Designing a nanobody against ribosomal protein bS20

A lysine stands on a helix of our target, its charged tip reaching out beside a patch of valines, alanines and a leucine. The target is bS20, a small ribosomal subunit protein from an unclassified Candidatus Dependentiae bacterium, and the binder is a 118-residue nanobody. Every structure and outcome here is a model's prediction, unverified by experiment.

Target: MANTKSAKKNIRKSEQRRLVNASRRTAVKTSIKKVNVALEAGATKEVAEQLLRTVSAELGRAKSKGTIHRNAAARRMSRLAKKVAGAYATK

Starting nanobody: EVQLQESGGGLVQAGGSLRLSCAASGSGSSFYMKGWYRQAPGKQREVVAVIFDDGLTAYVDSVKGRFTISRDNAKNTVYLQMNSLKPEDTAVYYCNVRRESETGWNEWGKGTLVTVSS

Folding the sequences together gives this model.
């Protein structure tokens, strides 16, 4: 009786963790895509920076939860931040 | 090719409100992002607000708290509710839209003129 309840709880926890990690990875990809689409659509610096803050938050969550390696998170954020900065540097 | 029709502009006193509409025709596909832009006399066209297909919005700081972008995906229509209008909001307002797989801009329409008198 106790073993059956513990086994069901552990299975449910494992499945919930997998779903959360997949959702977290999707949220990171989506937030990056929004920045890129907005830049191509002529977004102002203010709008692009709002979207970039969403990317930073999603990458930070993914890193702290182990969904993405810290070096990969830092590289993705740095590349995207340079792209945004470059879009407005010569104004 | 997408055709854009802006409407809802006009003359309004400072502190007043207007609601802009933009219908996108010539396509049955959903749009990933929709945006409102404006161009004041002698200035470059600038983005005012954007909305994505999942409902995420972003605004230029000068309109936050006063303007609200919304959409009706079934009608391929985007709206801009403009409250607490100021003379500096005077401009021709344009919409544009983007499908997920597109690059570049659709041809701009004529826009809709918003004039805010003091």
């Amino acid at each position: 009786m106790a073993n059956t309840k513990s086994a069901k709880k552990n299975i449910r926890k494992s499945e919930q963790r997998r779903l959360v990690n997949a959702s977290r990875r999707t949220a990171v990809k989506t937030s990056i895509k929004k920045v890129n689409v907005a830049l191509e659509a002529g977004a102002t610096k203010e709008v692009a920076e709002q979207l970039l803050r969403t990317v930073s938050a999603e990458l930070g969550r993914a890193k702290s939860k182990g969904t993405i390696h810290r070096n990969a998170a830092a590289r993705r954020m740095s590349r995207l931040a340079k792209k945004v900065a470059g879009a407005y540097a010569t104004k | 090719e997408v055709q854009l029709q802006e409407s809802g502009g006009g003359l309004v006193q400072a502190g007043g409100s207007l609601r802009l509409s933009c219908a996108a025709s010539g396509s049955g596909s959903s749009f990933y992002m929709k945006g409102w832009y404006r161009q004041a006399p002698g200035k470059q066209r600038e983005v005012v607000a954007v909305i994505f297909d999942d409902g995420l919005t972003a605004y230029v700081d000068s309109v936050k708290g006063r303007f609200t972008i919304s959409r009706d995906n079934a009608k391929n229509t985007v709206y801009l509710q403009m409250n607490s209008l100021k003379p500096e909001d005077t401009a021709v307002y344009y919409c544009n839209v983007r499908r997920e797989s597109e690059t570049g801009w659709n041809e701009w329409g004529k826009g809709t003129l918003v004039t805010v008198s003091s």

Numbering runs sequentially along each chain, with no antibody scheme. That lysine is the target's K34, and the greasy patch includes its V37, A38, A41, V47 and L51. The nanobody meets this surface with all three CDR loops and part of its framework. Its D54, R98 and E100 form salt bridges with the target's K34, E40 and K33, respectively.

All edits are to the binder. Each mutant is built from, and compared with, the working design, meaning the best one so far.

Is the D54->K/R98->T mutant a tighter or a looser binder than the starting design?

Prediction: Far looser. The model cannot place it on the target with confidence. In CDR2, a lysine replaces the aspartate that paired with the target's K34, which would bring like charges together. In CDR3, threonine gives up the arginine's reach to target V37 and E40. Either change could be responsible.

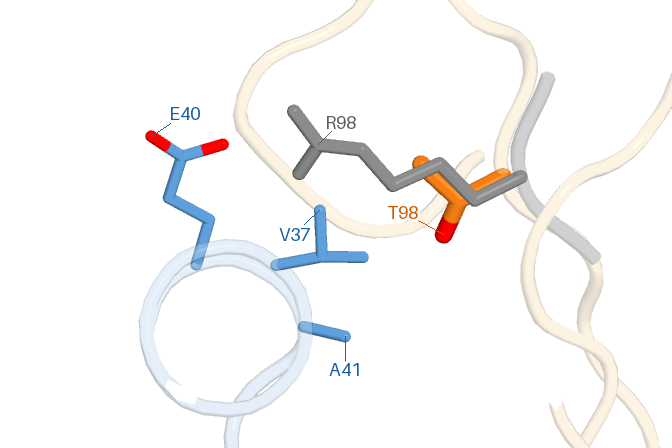
R98->T laid onto the earlier pose near target V37, E40 and A41, with the old side chain gray, the new one orange and target residues blue. In every panel, a dashed line is a polar contact in that particular model; a bond that most other predictions lack is treated as absent in the text.

Weaker or stronger: the binder with F52->W?

Prediction: Weaker. In CDR2, F52 rests against the target's K34 and L51. Tryptophan keeps both and adds A38, but the binder shifts, parting its Y32 from target V37 and its A58 from target Q50. The double ring seems too bulky to fit without disturbing its neighbors.

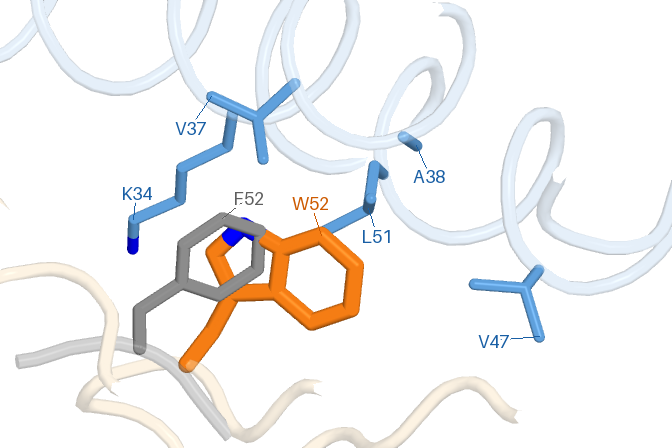
F52->W among target K34, V37, A38, V47 and L51.

Would F52->L/E100->G hurt how this binder sticks?

Prediction: Yes, badly, and no reliable complex emerges. Leucine offers less surface than the ring that lay against the target's K34 and L51, while glycine removes CDR3's salt bridge to target K33 and may make the loop floppier. Their effects cannot be separated here.

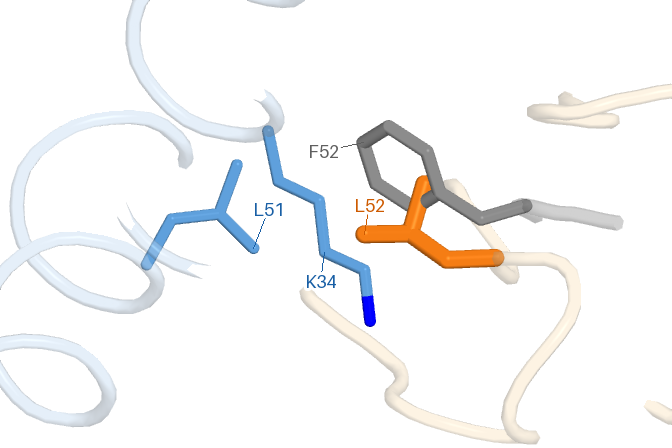
F52->L beside target K34 and L51.

True or false: V50->I/R98->Y changes binding very little.

Prediction: False; binding deteriorates. At CDR2 position 50, valine only grazes the target's V47, and isoleucine does little more, brushing A43 too. Y98 retains target V37 but cannot form a salt bridge with E40. The binder moves, and although its D53 finds target K34, its framework Y37 loses a hydrogen bond to the backbone of target A41.

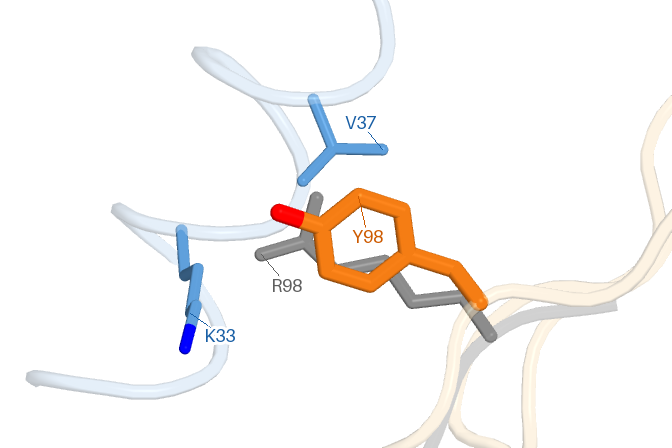
R98->Y near target K33 and V37, with the old binder laid onto the new pose.

What is the verdict on Y32->D/L56->F?

Prediction: Detrimental. In CDR1, Y32 lies across the target's K33 and V37. Aspartate makes a salt bridge with K33 but lets go of V37. In CDR2, F56 adds target L51 to the leucine's contact with K34, while the binder's R98 sits less snugly against target E40. The new charge pair may be poor payment for uncovering a hydrophobic residue, though the second edit clouds that reading.

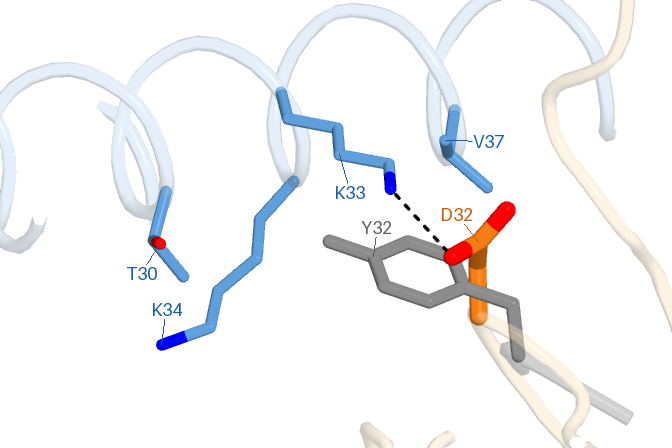
Y32->D near target T30, K33, K34 and V37.

If the A58->Y/E100->Q mutant were made, would it lose grip on the target?

Prediction: Yes, its grip would loosen sharply, and its position becomes uncertain. The small A58 in CDR2 sits against the target's Q50, where tyrosine may not have room. Glutamine keeps the shape of E100 but lacks the charge that attracted target K33.

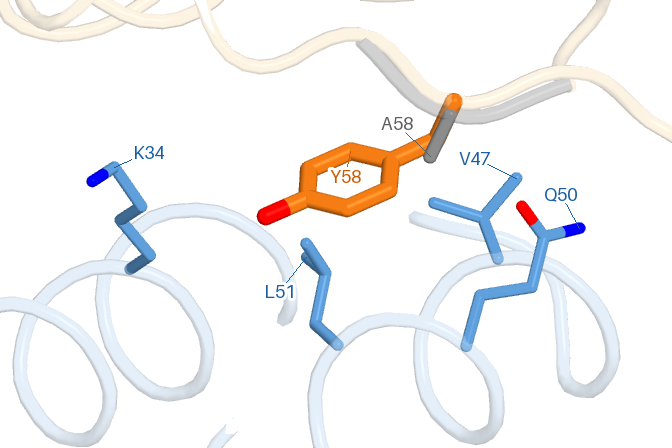
A58->Y laid onto the earlier pose near target K34, V47, Q50 and L51.

Does Y32->K/Y59->W make a tighter or a looser binder?

Prediction: Looser. K32 still reaches the target's V37 but loses K33, plausibly because the two lysines repel. In CDR2, the backbone hydrogen bond from position 59 switches from target Q50 to T44, and the binder's V60 also meets T44. This local rearrangement could share the blame.

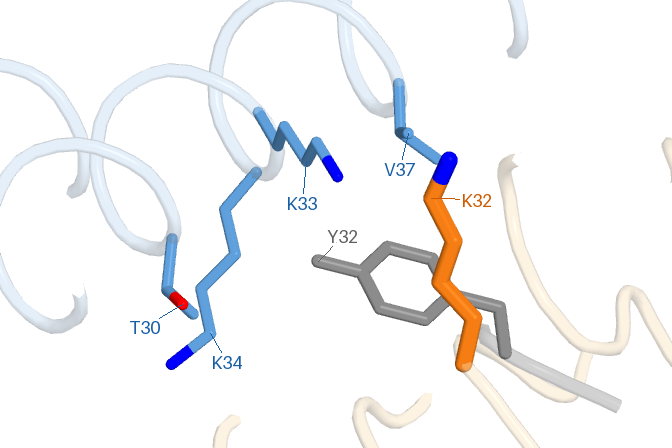
Y32->K near target T30, K33, K34 and V37.

Is the binder weaker or stronger with F52->L/L56->Y?

Prediction: Much weaker, with no trustworthy placement. Both original residues lean on the target's K34, whose long carbon stem suits nonpolar neighbors. Shrinking one and enlarging the other may spoil that fit. Leucine at 52 has now fared poorly twice, though never on its own.

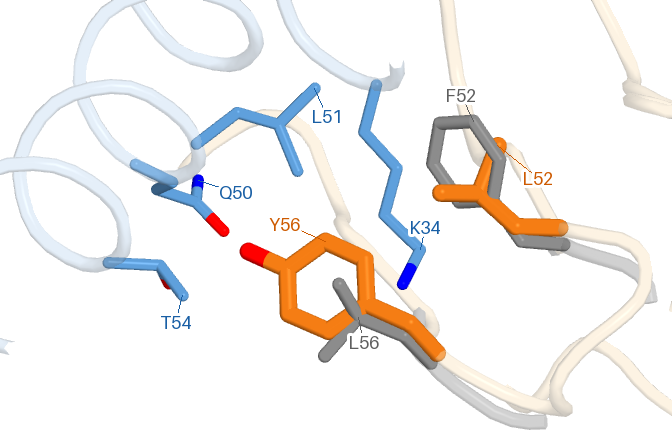
F52->L/L56->Y laid onto the earlier pose near target K34, Q50, L51 and T54.

Would D54->H/R98->L hurt binding?

Prediction: Yes, severely. The model settles on no dependable arrangement. Histidine cannot supply the negative charge that met the target's K34, and leucine might suit target V37 but offers E40 no partner. As with the earlier edits to this pair, we cannot tell which loss matters more.

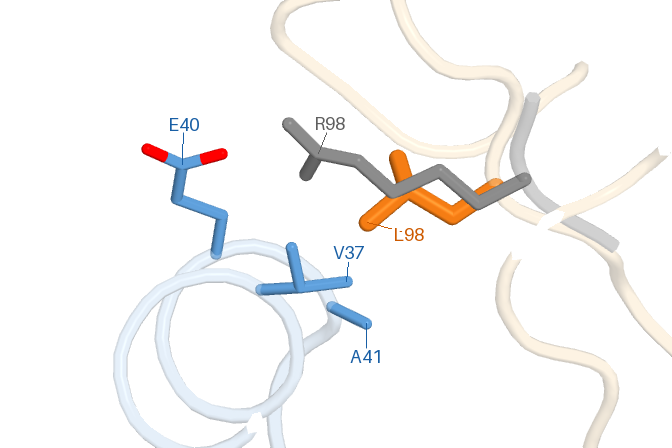
R98->L laid onto the earlier pose near target V37, E40 and A41.

True or false: F52->K makes little difference to binding.

Prediction: False; binding deteriorates drastically, and the docking becomes unreliable. This lone edit puts a flexible, positive side chain where a ring lay against the target's K34 and L51. It probably both repels the lysine and covers the leucine poorly.

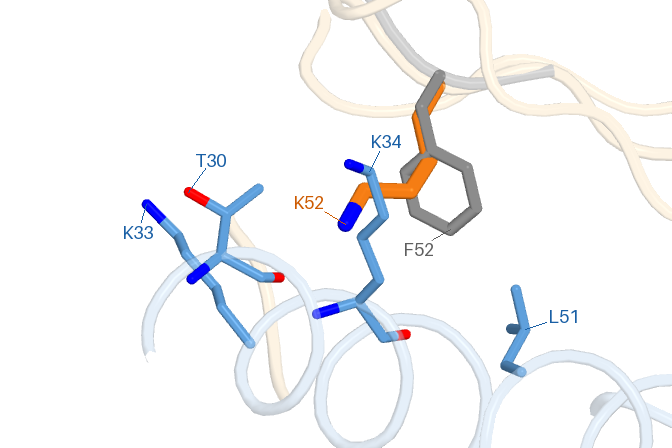
F52->K laid onto the earlier pose near target T30, K33, K34 and L51.

And the verdict on F52->W/L56->D?

Prediction: Strongly detrimental, with no convincing bound structure. Tryptophan alone cost less, so aspartate at 56 appears to add harm in this setting. An acid near the target's K34 sounds attractive, but it removes the leucine's nonpolar contact and puts another negative charge close to the binder's D53 and D54.

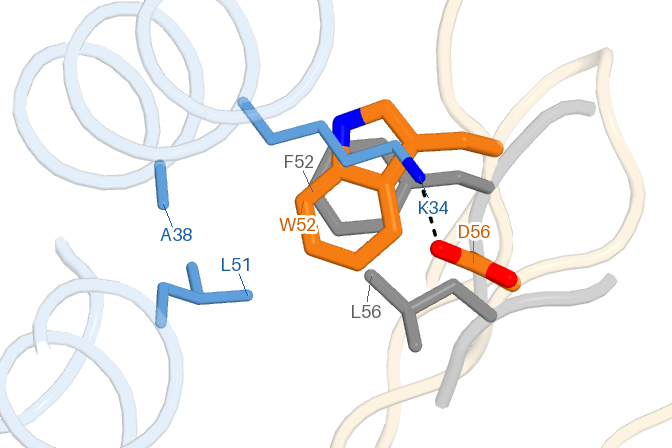
F52->W/L56->D near target K34, A38 and L51.

Would the binder lose grip with F52->P/A58->P?

Prediction: Yes, a great deal, and the model is unsure where it would sit. The edits replace the side chains that met the target's K34, L51 and Q50. Proline also restricts the backbone and lacks an amide hydrogen, so a pair of them could distort CDR2.

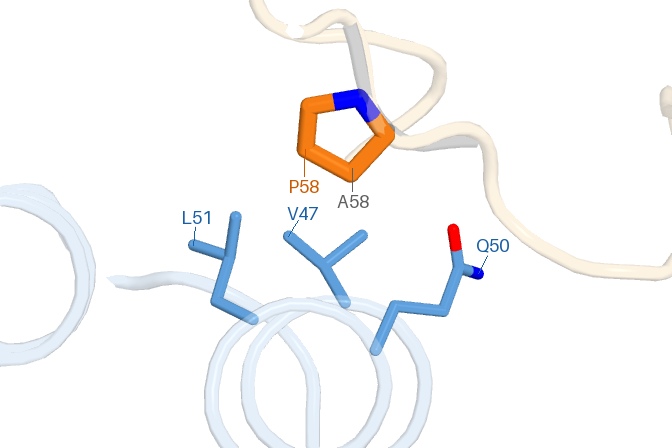
A58->P laid onto the earlier pose near target V47, Q50 and L51.

Is V50->F/F52->Y a tighter or a looser binder?

Prediction: Tighter. Where valine only skimmed the target's V47, F50 spreads over target A38, A41, A43 and V47. Y52 preserves the ring contacts with target K34 and L51 and adds a hydrogen bond to the K34 backbone. Together they seem to outweigh the loss of binder A58's contact with target Q50 and of R98's salt bridge to target E40, which therefore looks dispensable here. This mutant becomes the working design.

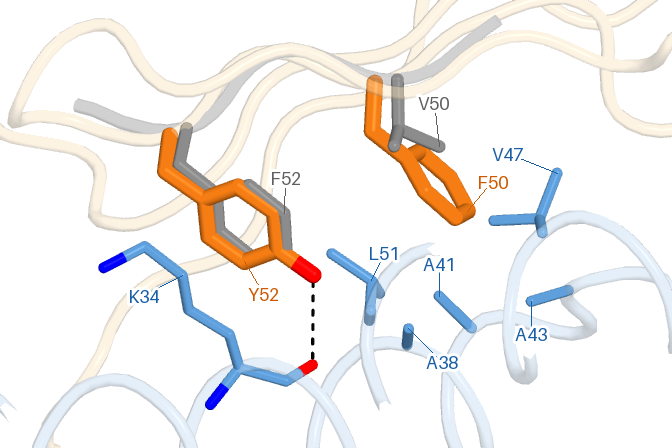
V50->F/F52->Y among target K34, A38, A41, A43, V47 and L51.

Weaker or stronger: the new working design with M33->F?

Prediction: Much weaker. In CDR1, phenylalanine touches the target's V37 just as methionine did, with no new partner. Meanwhile the binder's Y37 loses its hydrogen bond to target A41, its V47 leaves target A43, and its L56 leaves target K34. One possibility is that the ring crowds the binder's F50, which occupies the neighboring patch.

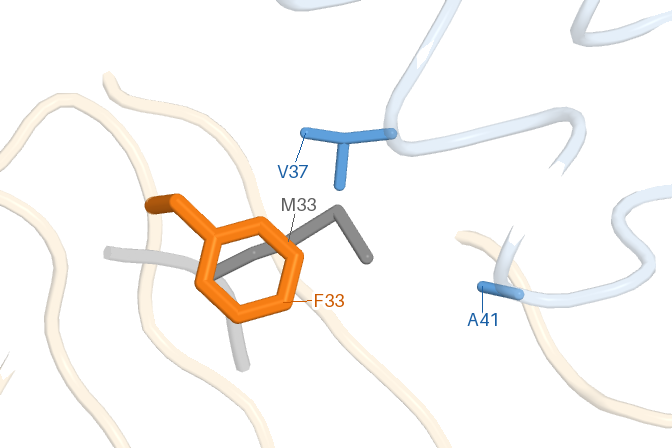
M33->F beside target V37 and A41.

Would Y32->F/F50->V hurt how the binder sticks?

Prediction: No, it should help. Without the hydroxyl, F32 keeps the target's K33 and V37 and also reaches K34. Returning to valine at 50 surrenders the ring's broad contact, but binder A58 regains target Q50, and E100 gains a backbone hydrogen bond with target K33. Either edit could be helping, and F50 is evidently not required. The working design now differs from the start by F32 and Y52.

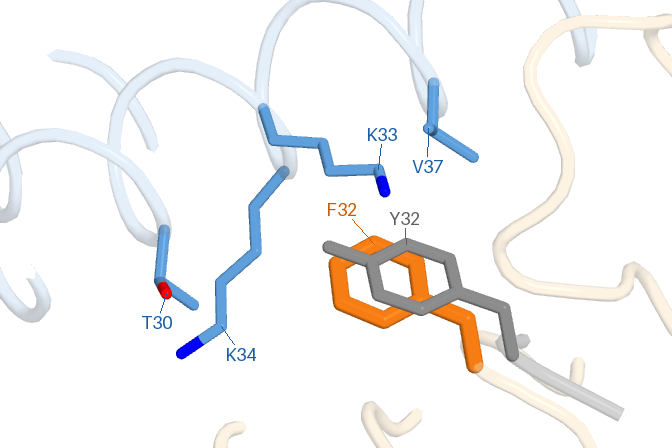
Y32->F among target T30, K33, K34 and V37.

True or false: Y52->F/S101->T changes binding very little.

Prediction: True. F52 loses the hydrogen bond to the target's K34 backbone but stays against K34 and L51, and the binder's M33 picks up target A38. Neither serine nor threonine at CDR3 position 101 makes lasting contact. The ring at 52 seems to matter more than its hydroxyl. The working design keeps Y52 and S101.

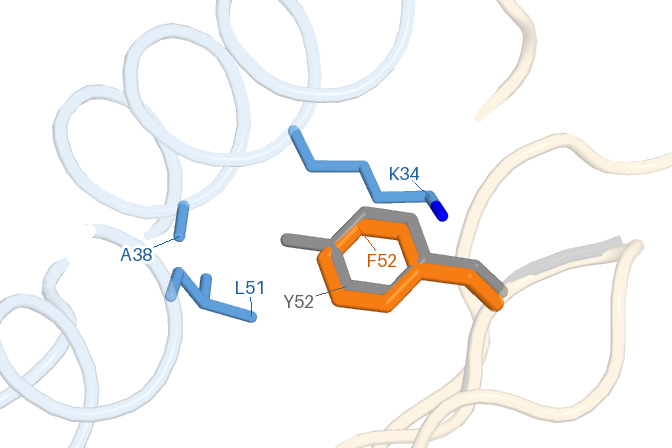
Y52->F beside target K34, A38 and L51.

What is the verdict on M33->F in this working design?

Prediction: Beneficial. F33 now extends methionine's contact with the target's V37 to A41 as well, and the binder's Y37 keeps its hydrogen bond. The same edit was very costly alongside Y32 and F50, so its value depends on its neighbors. The smaller V50 may leave room for the ring, although position 32 has changed too. This edit is kept.

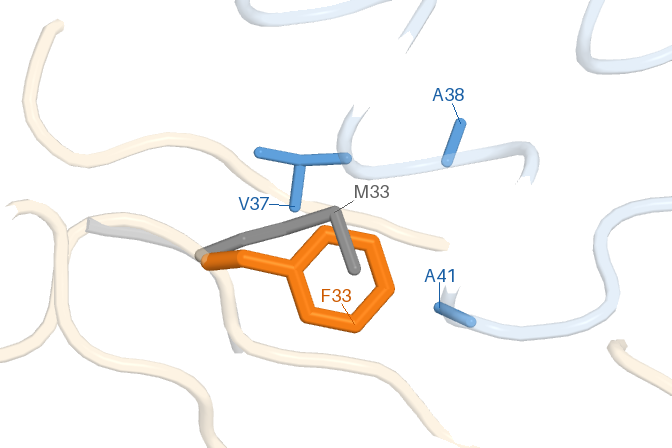
M33->F beside target V37, A38 and A41.

The best design overall carries Y32->F/M33->F/F52->Y. It has a confidently modelled interface and is predicted to bind far better than the starting nanobody.

Final nanobody: EVQLQESGGGLVQAGGSLRLSCAASGSGSSFFFKGWYRQAPGKQREVVAVIYDDGLTAYVDSVKGRFTISRDNAKNTVYLQMNSLKPEDTAVYYCNVRRESETGWNEWGKGTLVTVSS

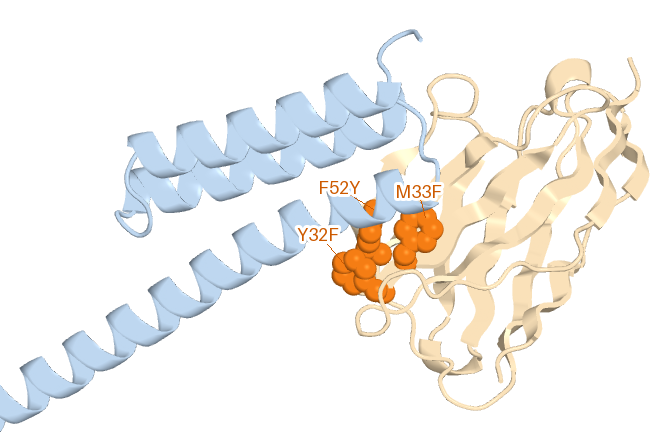
The final complex, with the target pale blue, the binder pale orange and side chains that differ from the start as orange spheres.

So what does this target want? The predictions favor aromatic rings laid along its helix: binder F32 over target T30, K33, K34 and V37, binder F33 over V37 and A41, and tyrosine or phenylalanine at 52 against K34 and L51. With F33 present, they favor a small residue at 50.

Around that core, the favored design keeps acidic D54 and E100 for the target's K34 and K33, nonpolar L56 against K34, and small A58 against Q50. Mutants altering these all fared worse, but each carried a second edit, so the individual evidence is less firm. Binder Y37 and Y59 hold hydrogen bonds to target A41 and Q50, while framework V47 and V60 cover the target's loop at A43 and T44. R98 ends up beside target A41, without its original salt bridge.

The predictions argue against lysine or tryptophan at 52 and, more tentatively, against charge at 32 or 56, prolines in CDR2, and large rings at both 33 and 50. They favor covering the target's hydrophobic patch with side chains that also leave room for one another.